# Side chain by side chain: a minibinder for ribosomal protein bL21

Let's begin with a glutamate. It sits on a strand of our target, the large ribosomal subunit protein bL21 from Chlamydiota, and it is the lone charged residue in a site made largely of hydrophobic and aromatic side chains.

Here is the target: MYAIFESGSKQYLIKEGDIIEVELLKKSSSEKTDVEFKNVLFINDGKNIEIGTPYLKNYYINGKILKEIKGPKVIAFKYKRRKNYKKTTGHRQKYSKVQILKINKVS

And here is our starting design, a helical minibinder of 88 residues: SEAEDRRTLLRVFELIKENAGDARNVAKLATLLAILAAHAGNRRLARIPIRALDFVVELKRRAKRPEDRRLLQGGIAALREAIREVLQ

In silico complex, binder last:
């Protein structure tokens, strides 16, 4: 059984138990690590498939945020900039490391 | 199995054709087809995303709205990347 869901601008193919890195998730509080992914595009349960147009409303995916991680520093666009106007020097894309716990069917 | 993967890819391509008037849905379905094709990783199935790419390219050529063209370009890019991955 696997699913494809959308979070932020990206899509992820997952099975229960997978650990993935997704675009940074907003936490409801610093203590809560539980997340739900409701934008499910595709389900394959091993016998049947379901395809959203665009989303399957009868599924959601439970996950647990394990940690926040930073990607590589992106500096390719600085060759003509003057630093005395802006204090921003580099950008590192942030990600949430998430463990997929369960793919749930509603109803 | 290869037969199940073929059926899945064809089913998504049929939905692309059925939703041809909705650039947003086409873009999402094209991205889904790309992900599934790359996941299958089977060169013998590569003609399906290639045919879908040709179809979506034609939709973009006919699209008049800048937003529709931008959405369709996203789907085109996803399909091209998946085809490259499957064929290398």
């Amino acid at each position: 059984m696997y699913a494809i869901f959308e979070s932020g601008s990206k899509q992820y193919l997952i099975k229960e138990g997978d650990i993935i890195e997704v675009e940074l998730l907003k936490k409801s509080s610093s203590e809560k690590t539980d997340v739900e992914f409701k934008n499910v595009l595709f389900i394959n349960d091993g016998k049947n498939i379901e395809i959203g147009t665009p989303y399957l409303k009868n599924y959601y995916i439970n996950g647990k945020i394990l940690k926040e991680i930073k990607g590589p520093k992106v500096i390719a666009f600085k060759y003509k900039r003057r630093k005395n106007y802006k204090k921003t020097t580099g950008h590192r894309q942030k990600y949430s490391k998430v463990q997929i716990l369960k793919i749930n069917k509603v109803s | 199995s290869e037969a199940e993967d073929r059926r899945t890819l064809l089913r998504v391509f049929e939905l692309i054709k059925e939703n041809a008037g909705d650039a947003r849905n086409v873009a999402k379905l094209a991205t889904l087809l790309a992900i599934l094709a790359a996941h299958a990783g089977n060169r013998r199935l590569a003609r399906i995303p290639i045919r879908a790419l040709d179809f979506v390219v034609e939709l973009k050529r006919r699209a008049k709205r800048p937003e529709d063209r931008r959405l369709l370009q996203g789907g085109i890019a996803a399909l091209r990347e998946a085809i490259r991955e499957v064929l290398q």

All the structures are predicted, and each change in binding comes from a computational model's assessment of them, with nothing measured.

Our glutamate is the target's Glu6, and nearby are Gln11 and a loop carrying Pro54 and Tyr55. The binder's second helix passes these residues and continues across the target's Tyr2, Ile4, Leu13 and Phe42. Its first helix rests mainly on the target's Ile49 and Ile51. Each candidate we look at makes one mutation in the best design so far.

## Lys28 to Arg

We start on the binder's second helix with Lys28 to Arg, and predicted affinity increases sharply. The lysine already forms a salt bridge with the target's Glu6, lies against Pro54 and hydrogen-bonds to Tyr55. Arginine keeps all of that and adds packing against Glu6, Leu41 and Tyr55. Both it and the binder's Leu32 also gain backbone hydrogen bonds with the target's Gln11.

The charge is unchanged, so the likely explanation is shape: arginine ends in a broad, flat group that can pack and donate hydrogen bonds at once. We carry Arg28 forward.

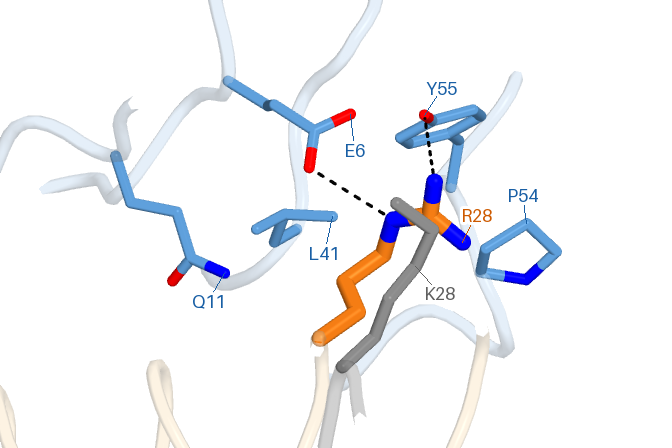
Lys28 to Arg, with the old side chain in gray, the new one in orange, and target residues Glu6, Gln11, Leu41, Pro54 and Tyr55 in blue. Dashes in these pictures mark polar contacts in a single prediction; a bond that most other predictions lack is treated as absent in the text.

## Arg28 to Leu

At the same position, Arg28 to Leu ranks far worse. Of the arginine's target partners, leucine holds on to Pro54 alone. The salt bridge and hydrogen bonds disappear, as does the link between the binder's Leu32 and Gln11. Apparently a short hydrocarbon cannot stand in for a long, charged donor here, so we keep the arginine.

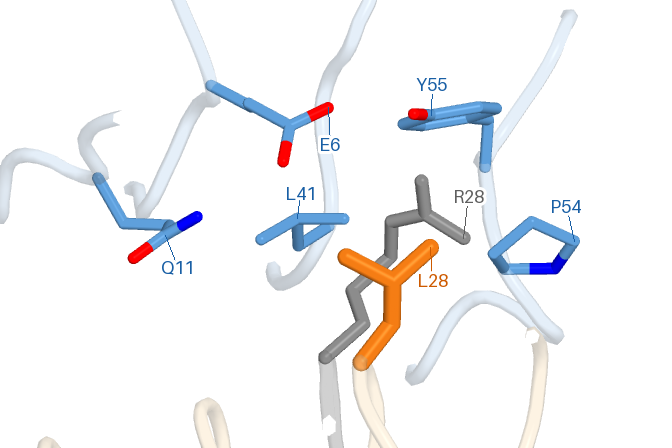
Arg28 to Leu, among target residues Glu6, Gln11, Leu41, Pro54 and Tyr55.

## Leu15 to His

Over on the first helix, Leu15 to His leaves predicted binding essentially unchanged. Leucine lies against the target's Ile51 and Thr53, and histidine does the same. This spot seems to accept a polar ring about as readily as a hydrocarbon. With nothing gained, Leu15 stays.

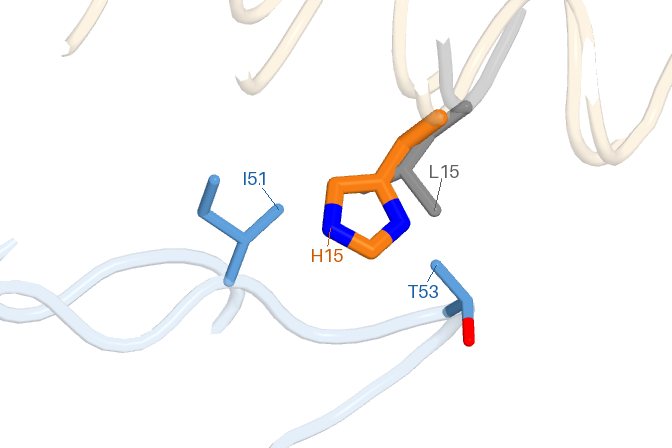
Leu15 to His, beside the target's Ile51 and Thr53.

## Thr31 to Arg

Back on the second helix, Thr31 to Arg is expected to hurt. Locally, you might like what you see. Threonine simply rests on the target's Gln11, while arginine also hydrogen-bonds to it and forms a salt bridge with Glu6.

But look at the neighbors: the binder's Arg28 and Leu32 both lose their backbone hydrogen bonds with Gln11. The new side chain may win its contacts by disturbing how the helix sits. We keep Thr31.

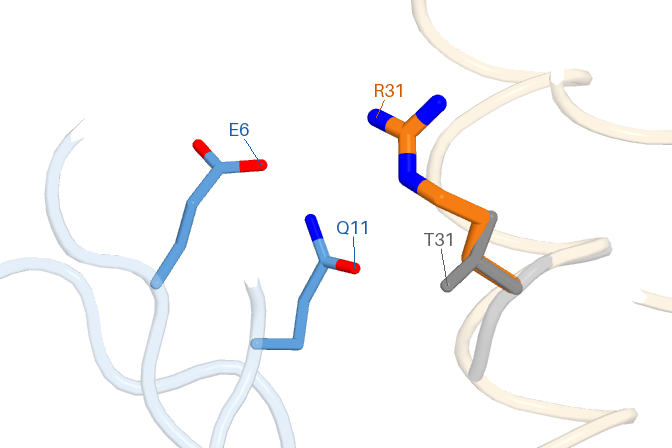
Thr31 to Arg, with the target's Glu6 and Gln11.

## Arg11 to Ala

Our next candidate, Arg11 to Ala in the first helix, ranks about level with the best design so far. Arginine lies across the target's Ile49 and Ile51, whereas alanine only grazes Ile51. That lost packing appears to be worth little. The mutation is not carried forward.

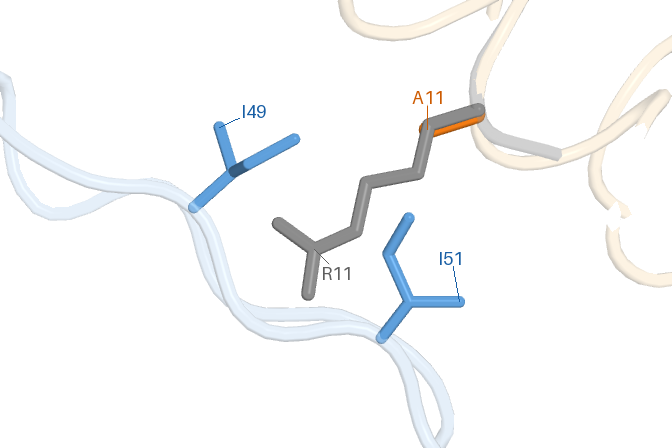
Arg11 to Ala, near the target's Ile49 and Ile51.

## Thr31 to Tyr

With Thr31 to Tyr, predicted binding is greatly reduced. Tyrosine still contacts the target's Gln11, as threonine does, but the binder's Arg28 and Leu32 again lose their backbone hydrogen bonds with that residue. Perhaps the rigid ring unseats the helix as arginine seems to, without a salt bridge to offset the cost. Threonine remains.

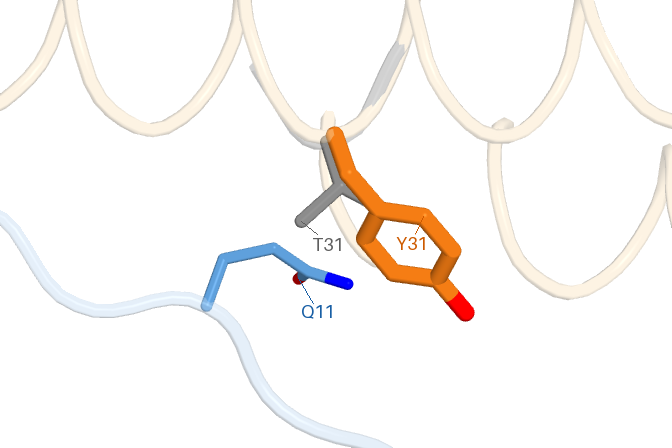
Thr31 to Tyr, next to the target's Gln11.

## Leu53 to Ala

Now we move to the binder's third helix, where Leu53 to Ala is predicted to destabilize the complex. Neither side chain makes a lasting contact with the target, yet the interface changes. The binder's Arg28 stops packing against Tyr55, and both Arg28 and Leu32 lose their backbone hydrogen bonds with Gln11.

A reasonable inference is that Leu53 supports the binder's own fold and so helps position the second helix. We leave it in place.

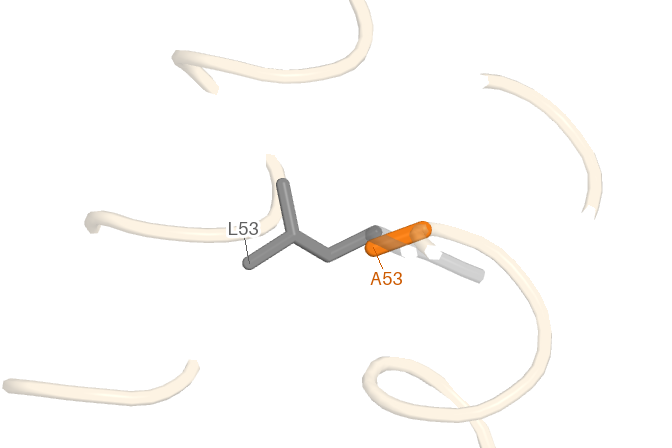
Leu53 to Ala, with no target residue near enough to be shown.

## Leu36 to Val

Farther along the second helix we try Leu36 to Val, and predicted affinity decreases. Leucine reaches the target's Tyr2, Ile4 and Phe42. Valine, one carbon smaller, reaches only Phe42, and the binder's Arg28 also loses its packing against Tyr55. Both side chains are hydrophobic, so reach is a plausible cause, though valine is also less comfortable in a helix. Leu36 stays.

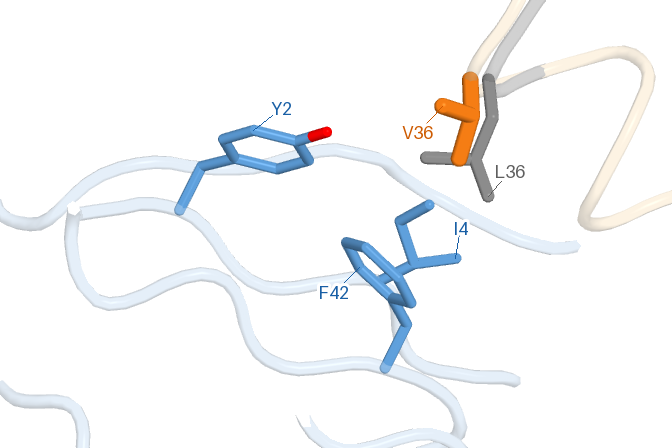
Leu36 to Val, with target residues Tyr2, Ile4 and Phe42.

## Leu36 to Ala

The candidate with Leu36 to Ala ranks far worse than the best design so far. Alanine has no dependable contact with Tyr2, Ile4 or Phe42, and the backbone hydrogen bonds from the binder's Arg28 and Leu32 to Gln11 go as well. From leucine to valine to alanine, the penalty grows as the side chain shrinks, which suggests that this hydrophobic patch needs covering. We keep the leucine.

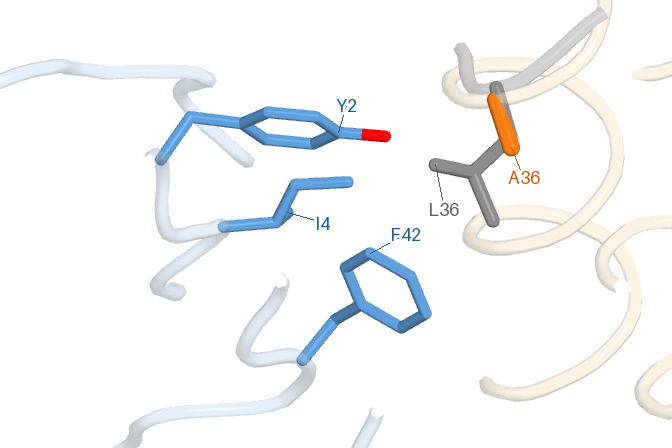
Leu36 to Ala, with the target's Tyr2, Ile4 and Phe42.

## Leu29 to Tyr

Next is Leu29 to Tyr, also on the second helix, and predicted binding is improved. Leucine just brushes the target's Gly52, while tyrosine settles against Pro54 in the same loop. Aromatic rings often pair well with proline, and that may be the source of the gain.

There is a trade. The binder's Leu15 comes away from Ile51 and Thr53, and its Leu32 from Phe42. The balance is still favorable, so Tyr29 joins Arg28 in the best design so far.

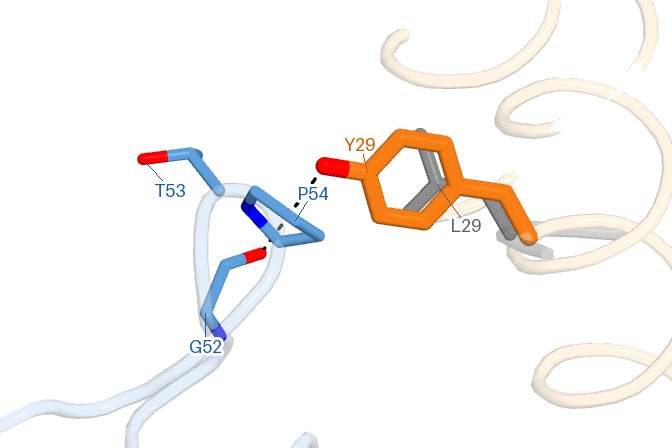
Leu29 to Tyr, alongside the target's Gly52, Thr53 and Pro54.

## Arg65 to Asp

In a loop of the binder, Arg65 to Asp makes no appreciable difference to predicted affinity. We have reversed a charge, but neither residue stays in contact with the target, which probably explains the indifference. We continue with Arg65.

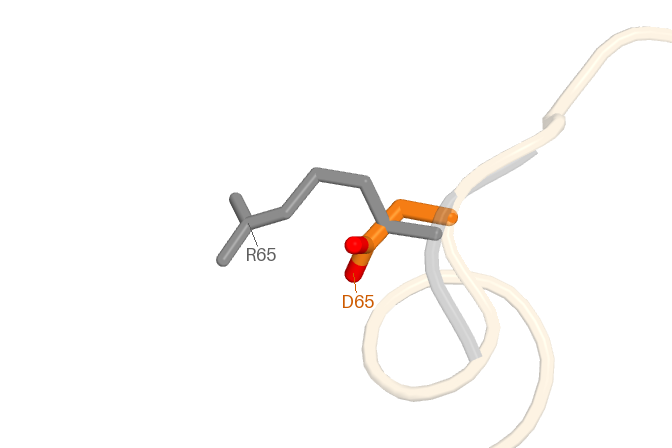
Arg65 to Asp, with no target residue close enough to draw.

## Ala38 to Gln

Ala38 to Gln is expected neither to help nor to hurt. This position is on the second helix, yet alanine does not engage the target, and the longer glutamine finds no consistent partner either. Being on the binding helix does not put a side chain in the interface. Ala38 is retained.

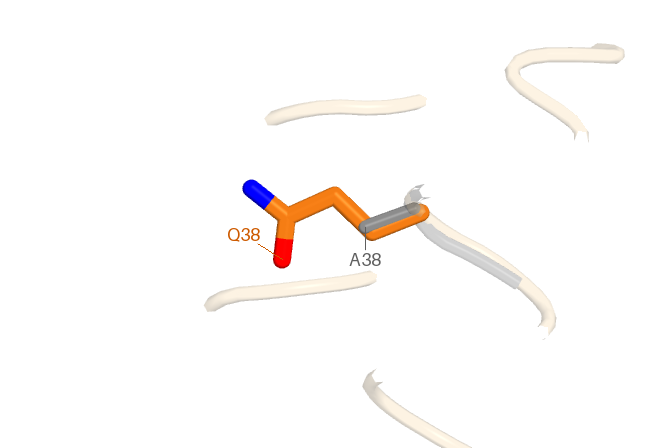
Ala38 to Gln, with no target residue within drawing range.

## Leu36 to Lys

We return to position 36 for Leu36 to Lys, which is predicted to destabilize the complex severely. In the best design so far, leucine covers the target's Ile4 and Phe42. With lysine, the binder cannot be placed reliably, so we have no new contacts to inspect. Burying a charge against hydrophobic residues is costly, and that is a likely reason. Leucine stays.

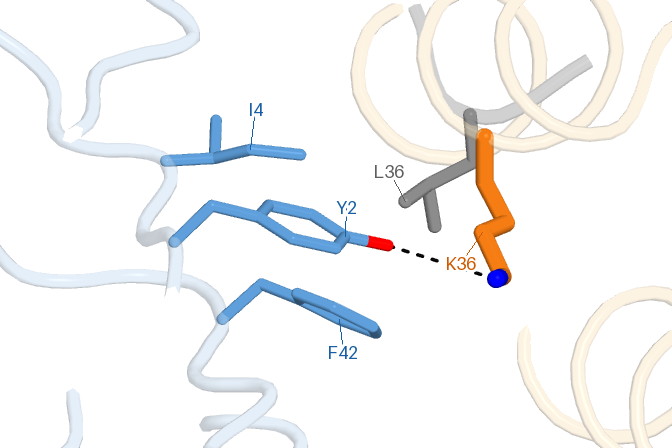
Leu36 to Lys, shown with target residues Tyr2, Ile4 and Phe42.

## Leu36 to Tyr

What about Leu36 to Tyr? It ranks about the same as the best design so far. Tyrosine keeps the target's Phe42 but gives up Ile4. Elsewhere, the binder's Glu4 picks up packing against Ile49, and its Leu32 regains Phe42.

Recall that valine also touches only Phe42, and it hurts. Tyrosine's larger surface and those added contacts may make up the difference, although the two are tried in slightly different designs. We stay with Leu36.

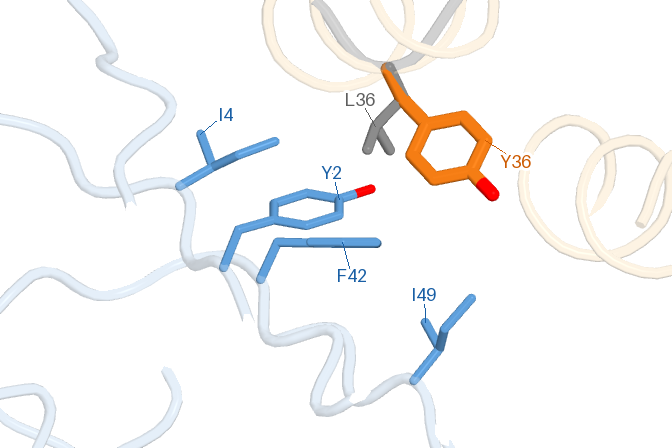
Leu36 to Tyr, with the target's Tyr2, Ile4, Phe42 and Ile49.

## Thr31 to Lys

After Thr31 to Lys, predicted binding is more or less unchanged. Lysine exchanges threonine's packing against the target's Gln11 for a hydrogen bond to the backbone of the target's Ser9.

Notice that the neighboring backbone hydrogen bonds with Gln11 survive this time. A slender, flexible lysine can perhaps find room where the broader ends of arginine and tyrosine cannot, though this design also contains Tyr29. Thr31 is kept.

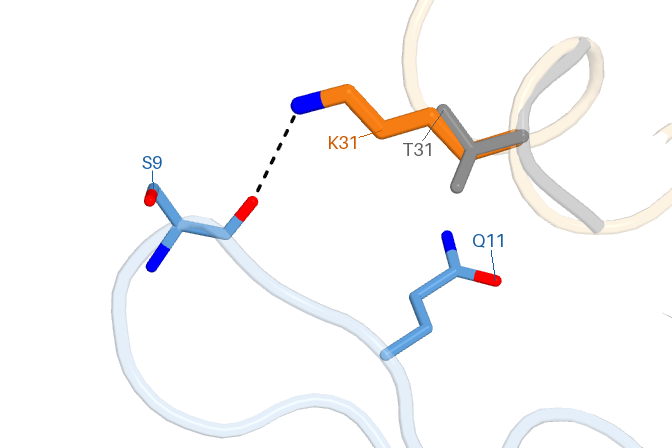
Thr31 to Lys, near the target's Ser9 and Gln11.

## Leu32 to Arg

In the middle of the second helix's binding face, Leu32 to Arg makes predicted affinity decrease steeply. Leucine sits against the target's Ile4 and Leu41 and has its backbone hydrogen bond with Gln11. Of these, arginine keeps only Leu41, while forming hydrogen bonds to the target backbone at Leu41, Gly52 and Pro54.

The effects spread through the binder. Leu15 gains contact with Thr53 and Leu36 with Tyr2, but Thr8 leaves Ile49, and Arg28 loses its packing against Glu6 and Leu41. Presumably the new bonds cannot pay for putting a charge in a hydrophobic spot and disturbing Arg28. We keep Leu32.

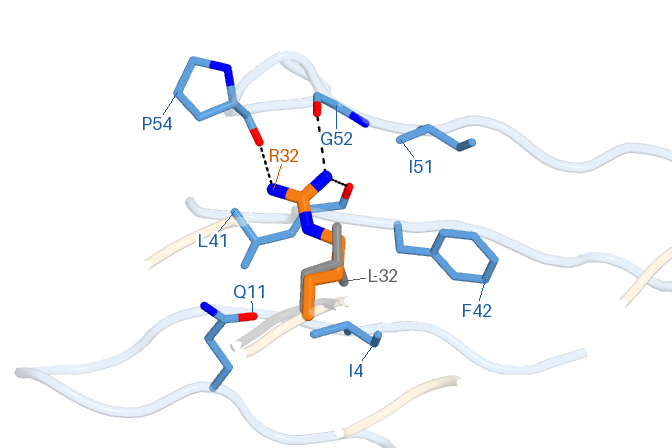
Leu32 to Arg, among target residues Ile4, Gln11, Leu41, Phe42, Ile51, Gly52 and Pro54.

## Lys28 to Arg and Leu29 to Tyr together

The best design overall carries Lys28 to Arg and Leu29 to Tyr. It ranks far better than the start, and its interface is predicted with confidence.

Here is its sequence: SEAEDRRTLLRVFELIKENAGDARNVARYATLLAILAAHAGNRRLARIPIRALDFVVELKRRAKRPEDRRLLQGGIAALREAIREVLQ

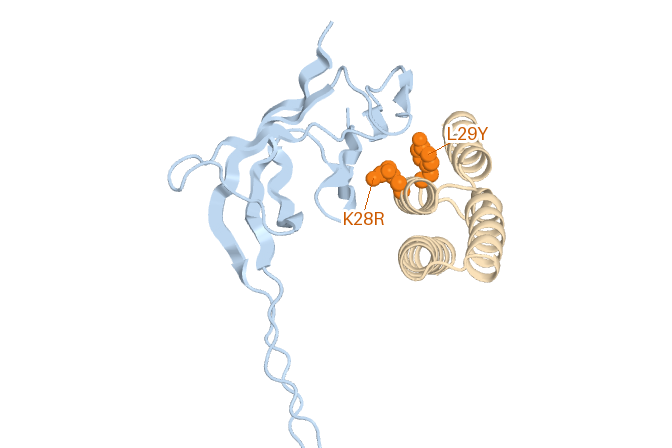
The whole final complex, with the target in pale blue, the binder in pale orange, and the changed side chains, Arg28 and Tyr29, as orange spheres.

So what does this target want from a binder? The predictions favor an interface carried by the second helix, with arginine at position 28 to meet the target's Glu6 and Tyr55, and tyrosine at 29 to lie against Pro54. They favor leucine at 32 and a substantial, uncharged side chain at 36, leucine or tyrosine, over the patch formed by the target's Ile4, Leu41 and Phe42. At 31, they prefer threonine or lysine, which leave the neighboring hydrogen bonds with Gln11 intact.

The binder's Thr8, Val12, Ile35 and His39 also contact the target, but no candidate tests them. The substitutions tried at 11, 15, 38 and 65 matter little.

As for what to avoid, the predictions disfavor leucine at 28, arginine or tyrosine at 31, a positive charge at 32 or 36, and a smaller side chain at 36. They also disfavor trimming the binder's Leu53, which appears to support the interface without being part of it.